# Reading a Minibinder Interface on a Dual Specificity Phosphatase

The target is a dual specificity protein phosphatase family protein from Micrococcaceae.

Target sequence: MWGRTDALIQHPHDDGVWLGGVGSVARVAELGIDAVVSLCRLGIDDVPAVGAADHATFWVVDSHDAGLNAHPDFVLREAAAAVERYRAKGKTVLLHCVRAESRTPTVAALYGARVVDVSPLEALEDVRRMLPGARPNPQFMRVLGGDSAPAVES

Starting binder sequence: DEEFDEVFREALRELRKHGDLFSEEMKEIMLKMLDAIKKGELTKEEANTLFNKFMALFDKLTGGGDYDDLDEIGKIIISIFNLVLALAYRMVR

The structures and binding outcomes described here are all computed, and none has been measured in an experiment.

## 1. L85->Q

The starting design is the first working design. L85 sits in helix 4 of the binder, facing T57 of the target. What does the mutation L85->Q do?

The mutant is predicted to bind better, so Q85 is carried forward. L85 only packs against T57. Q85 hydrogen-bonds both to T57's side chain and to its backbone, although the binder's F51 loses its own packing on T57. A likely reason is that a polar side chain can satisfy polar groups here that leucine cannot.

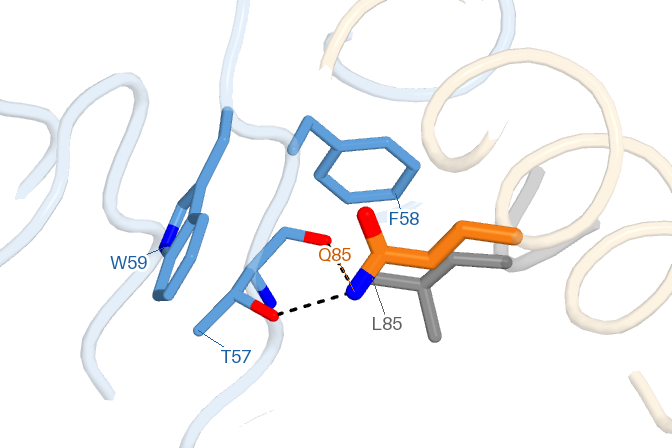
Close-up of L85->Q, with the old side chain in gray, the new one in orange and target residues T57, F58 and W59 in blue. These views use one predicted model apiece and draw its polar contacts as dashes; only those that persist from model to model count as bonds in the text.

## 2. D68->N

D68 lies in the binder's loop before helix 4, near V98 and R103 of the target. Can it give up its charge and become asparagine?

This mutant is predicted to bind worse, and the working design stays as it was. D68 packs against V98 and forms a salt bridge with R103. N68 keeps only marginal contact with D62 and R103. Asparagine is similar in size but neutral, so losing the attraction to R103 may contribute, along with the lost packing on V98.

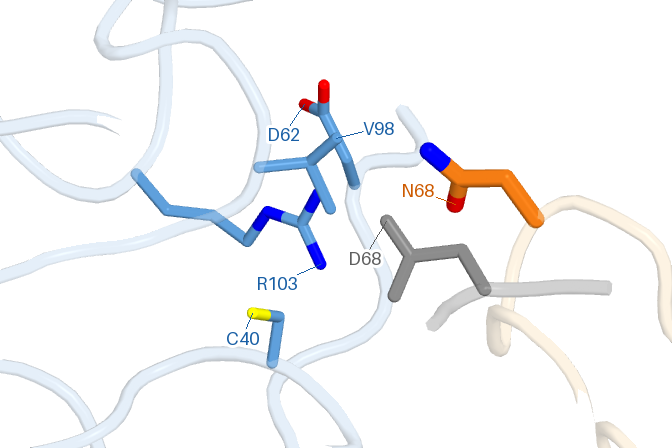
Close-up of D68->N with target residues C40, D62, V98 and R103.

## 3. R93->Y

R93 is at the binder's C-terminal end, beside R85 of the target. Does an aromatic residue suit this spot better than a second arginine?

The prediction is about the same binding, and R93 stays. R93 packs on the target's R85 despite their like charges. Y93 also packs there, without the charge clash. The binder's R90 loses a backbone hydrogen bond to E78, which may offset any relief.

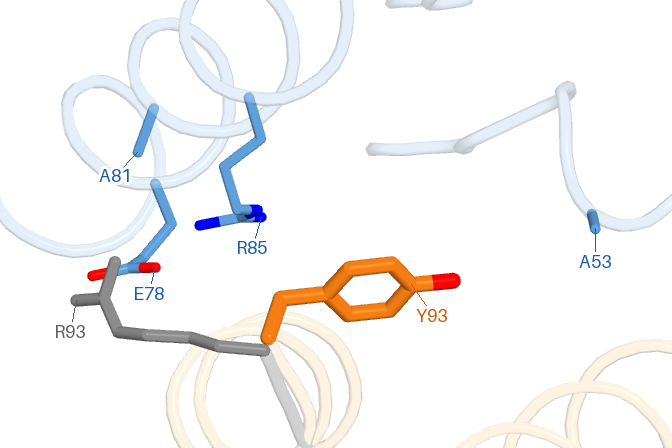
Close-up of R93->Y with target residues A53, E78, A81 and R85.

## 4. R90->M

R90, near the end of helix 4, lies over F74 and E78 of the target. Would methionine, flexible but uncharged, serve as well?

It is predicted to bind worse, so R90 is kept. M90 still packs on both F74 and E78, but the backbone hydrogen bond from position 90 to E78 is gone. Methionine also lacks the positive charge that suits the acidic E78, which probably accounts for part of the loss.

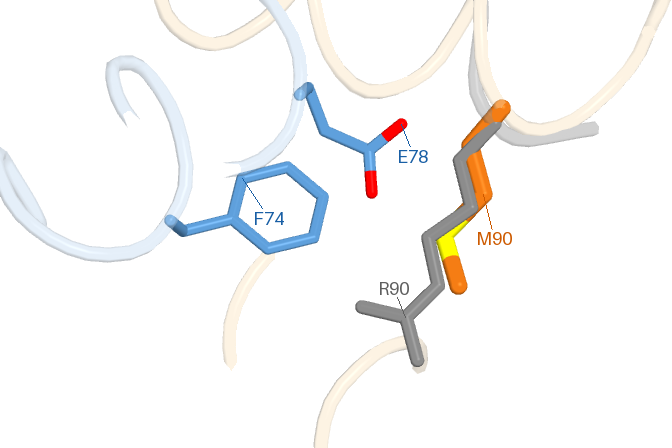
Close-up of R90->M with target residues F74 and E78.

## 5. L83->W

L83 is in helix 4, against A70 and H71 of the target. Can a much larger hydrophobic residue take its place?

Here the mutant is predicted to bind far worse, and L83 remains. Leucine packs on both A70 and H71, whereas W83 packs on A70 alone. Tryptophan is probably too bulky for this part of the interface.

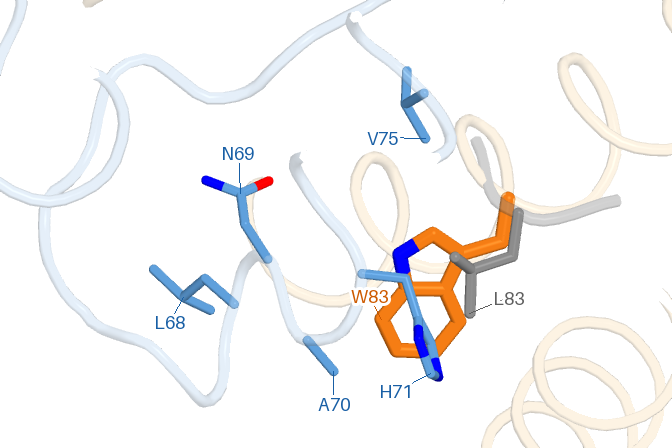
Close-up of L83->W with target residues L68, N69, A70, H71 and V75.

## 6. E3->Q

E3 is in helix 1, near the target's D73, F74 and R77. What follows from removing its negative charge?

Predicted binding is about the same, and the working design does not change. E3 packs on F74 and forms a salt bridge with R77, but it also sits close to D73, another acid. Q3 keeps the packing on F74 and loses both charge effects. One favorable and one unfavorable interaction disappear together, so they may roughly cancel.

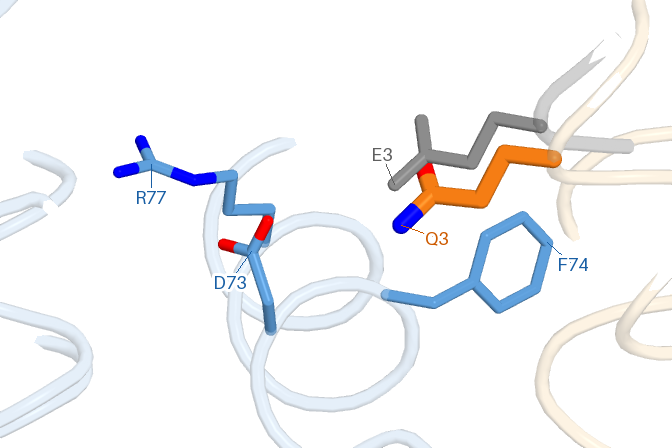
Close-up of E3->Q with target residues D73, F74 and R77.

## 7. L87->V

L87 is in helix 4, against F74 of the target. Is the slightly smaller valine enough?

The valine mutant is predicted to bind worse, and L87 stays. Both side chains pack on F74, so the list of direct contacts does not separate them. Valine does offer less hydrophobic surface, which may weaken the packing. R90's backbone hydrogen bond to E78 is also lost.

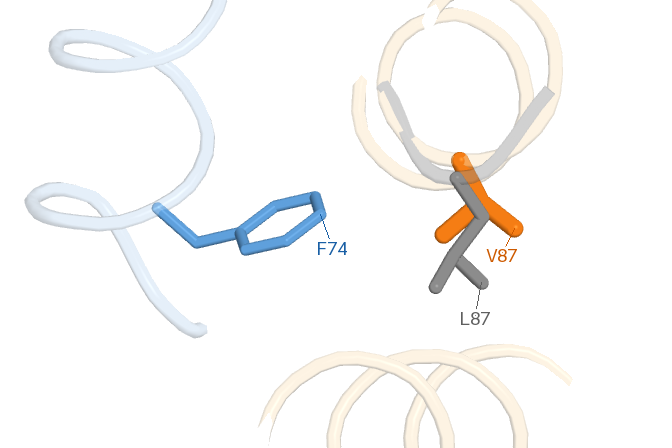
Close-up of L87->V with target residue F74.

## 8. Y89->K

Y89 is in helix 4, alongside A56, T57 and F58 of the target. Can a long, charged lysine replace the aromatic ring?

No gain appears: this mutant is predicted to bind worse, and Y89 is retained. Y89 packs on A56 and F58 and hydrogen-bonds to the backbone of T57. K89 packs on T57 and F58 but loses A56 and that hydrogen bond. The binder's Q85 loses its hydrogen bond to T57's backbone too. Lysine has no aromatic face to offer F58, a plausible part of the cost.

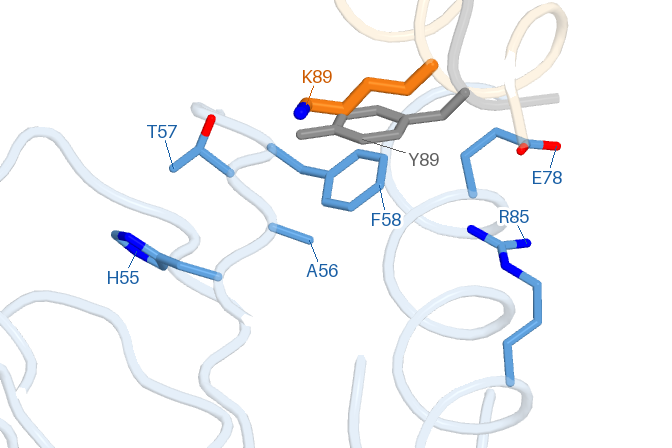
Close-up of Y89->K with target residues H55, A56, T57, F58, E78 and R85.

## 9. D68->Q

Back at loop position 68, what if the neutral replacement is glutamine, one carbon longer than asparagine?

This time binding is predicted to be about the same, and D68 is kept. Q68 gives up the salt bridge with R103 but still packs on V98, the contact that N68 loses. Taken together, the two mutants suggest that a side chain long enough to hold V98 can make up for the missing charge. The binder's Y67 loses its contacts with D46, so the comparison is not perfectly clean.

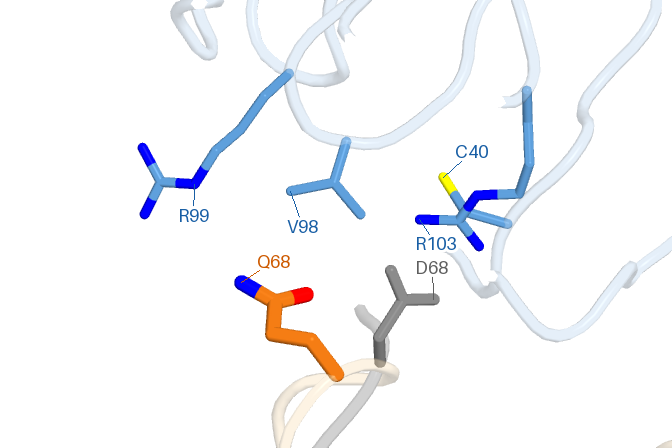
Close-up of D68->Q with target residues C40, V98, R99 and R103.

## 10. S79->T

S79 is in helix 4, next to L68 of the target. Does one extra methyl group help?

The mutant is predicted to bind about as well as the working design, which stays unchanged. S79 hydrogen-bonds to the backbone of L68. T79 drops that bond and packs on V61, L68 and N69 instead. The added hydrophobic contact probably compensates for the lost polar one.

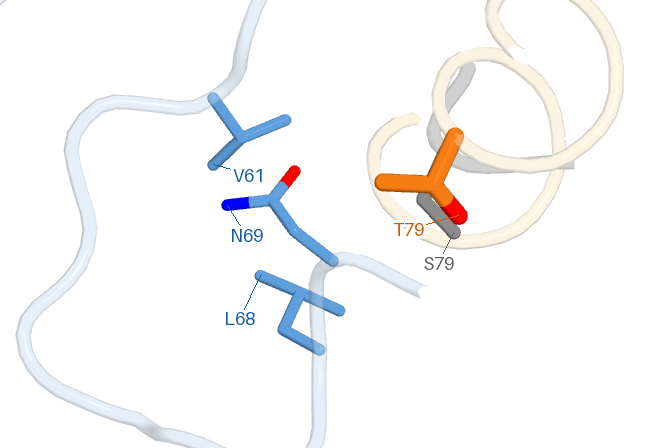
Close-up of S79->T with target residues V61, L68 and N69.

## 11. D59->R

D59 is in helix 3, paired with R41 of the target, and D46 is also nearby. What happens when its charge is reversed?

The reversal is predicted to bind better, and R59 joins Q85 in the working design. D59 forms a salt bridge with R41. R59 instead forms one with D46 and hydrogen-bonds to R41's backbone, while the binder's L70 gains packing on R41. The target offers both charges here, so an arginine can find an acidic partner. R90's backbone hydrogen bond to E78 is lost yet again, this time alongside a predicted gain, so that bond does not track the outcome.

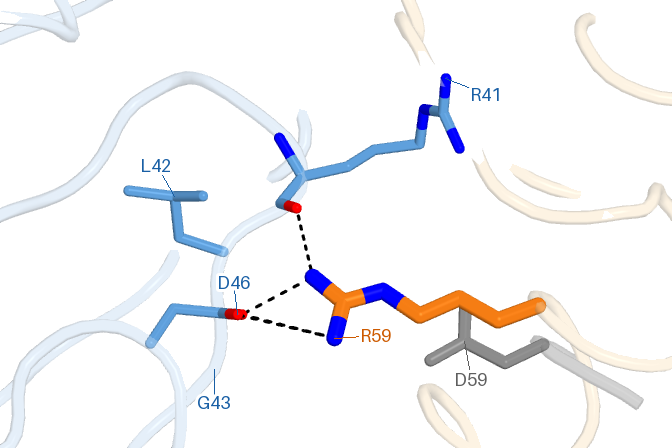
Close-up of D59->R with target residues R41, L42, G43 and D46.

## 12. Q85->Y

Position 85 in helix 4 now holds glutamine. Would tyrosine, polar at its tip but much larger, do better?

It is predicted to bind worse, and Q85 stays. Q85 hydrogen-bonds to T57 and to the backbones of T57 and W59, and packs on F58. Y85 has only a glancing contact with T57, and neighboring Y89 loses its hydrogen bond to T57's backbone. The bulk of the ring may prevent it from replacing glutamine's polar contacts.

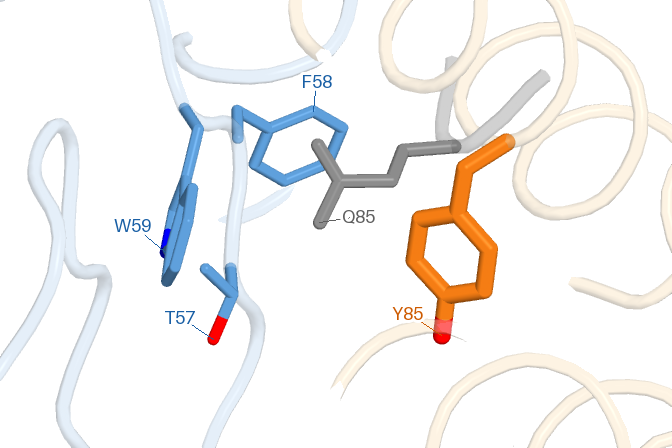
Close-up of Q85->Y with target residues T57, F58 and W59.

## 13. I78->M

I78 is in helix 4, against W59 and V61 of the target. Does it matter which hydrophobic residue sits there?

The methionine mutant is predicted to bind better, so the working design now carries Q85, R59 and M78. I78 and M78 pack on the same two residues, and the contacts do not explain the gain. Methionine's more flexible, unbranched side chain may fit this surface more easily, but that is only a guess.

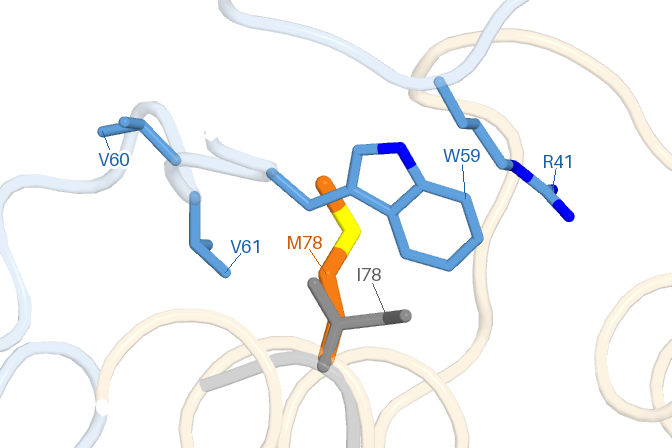
Close-up of I78->M with target residues R41, W59, V60 and V61.

## 14. G65->K

G65 is in the loop between helices 3 and 4, where its backbone hydrogen-bonds to R41 of the target. Can this glycine carry a long, charged side chain?

The mutant is predicted to bind worse, and G65 is kept. K65 makes no lasting contact with the target, and the backbone hydrogen bond to R41 is gone. Nearby, R59 loses its hydrogen bond to L42's backbone and its packing on I44, while D66 loses its packing on G43. Lysine also brings a positive charge toward the positive R41, which may add to the penalty.

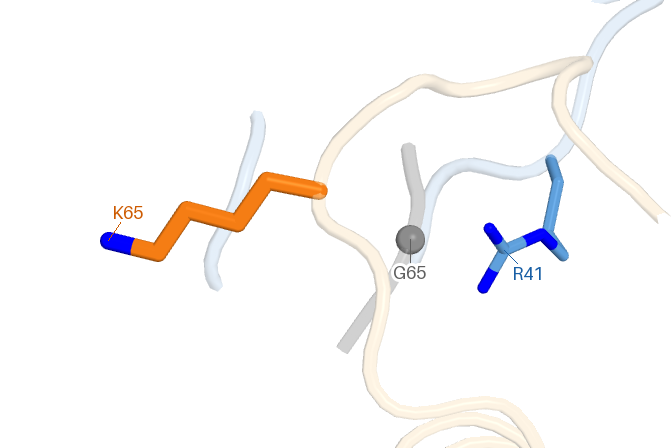
Close-up of G65->K with target residue R41.

## 15. M55->D

M55 is in helix 3, packed on T57 and W59 of the target. Could an acid here make use of R41?

Binding is predicted to be about the same, so M55 stays. D55 gains a salt bridge with R41 and keeps its packing on W59, but loses T57 and sits close to the like-charged D46. The binder's R59 also loses contacts with L42 and I44. The new attraction is probably offset by these costs.

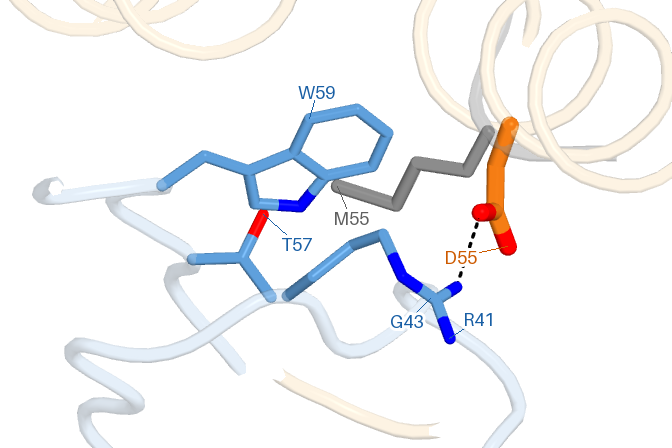
Close-up of M55->D with target residues R41, G43, T57 and W59.

## The final design

The best design carries L85->Q, D59->R and I78->M, and is predicted to bind far better than the starting design.

Final binder sequence: DEEFDEVFREALRELRKHGDLFSEEMKEIMLKMLDAIKKGELTKEEANTLFNKFMALFRKLTGGGDYDDLDEIGKIIMSIFNLVQALAYRMVR

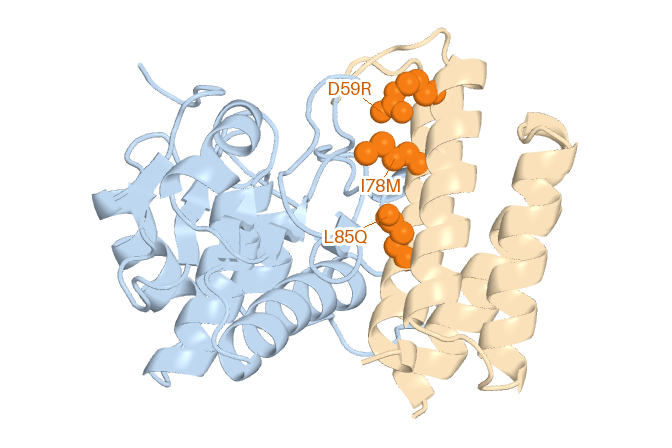
The whole final complex, with the target in pale blue, the binder in pale orange and the side chains that differ from the start as orange spheres.

## What this target wants from a binder

Helix 4 carries much of the modelled interface. At position 85, the predictions favor glutamine, which can hydrogen-bond around T57 and W59, over both leucine and tyrosine. Position 89 favors tyrosine over lysine beside A56, T57 and F58. Hydrophobic side chains suit positions 78, 83 and 87, but size and shape matter: methionine beats isoleucine at 78 for reasons the contacts leave open, leucine beats valine at 87, and tryptophan at 83 is the costliest mutation tried. Position 90 favors arginine over methionine, in keeping with the acidic E78 nearby.

Around R41 and D46, charge needs care because the target shows both signs. Arginine is preferred to aspartate at position 59, while an acid at 55 brings no net predicted gain. Glycine is preferred to lysine at 65, where the backbone meets R41. At 68, aspartate and glutamine are predicted to do about equally well and asparagine worse, so keeping contact with V98 seems to matter.

Positions 3, 79 and 93 tolerate the single replacements tried. The predictions advise against oversized aromatics at 83 and 85, against trimming the leucine at 87, and against judging a mutation by one gained or lost contact.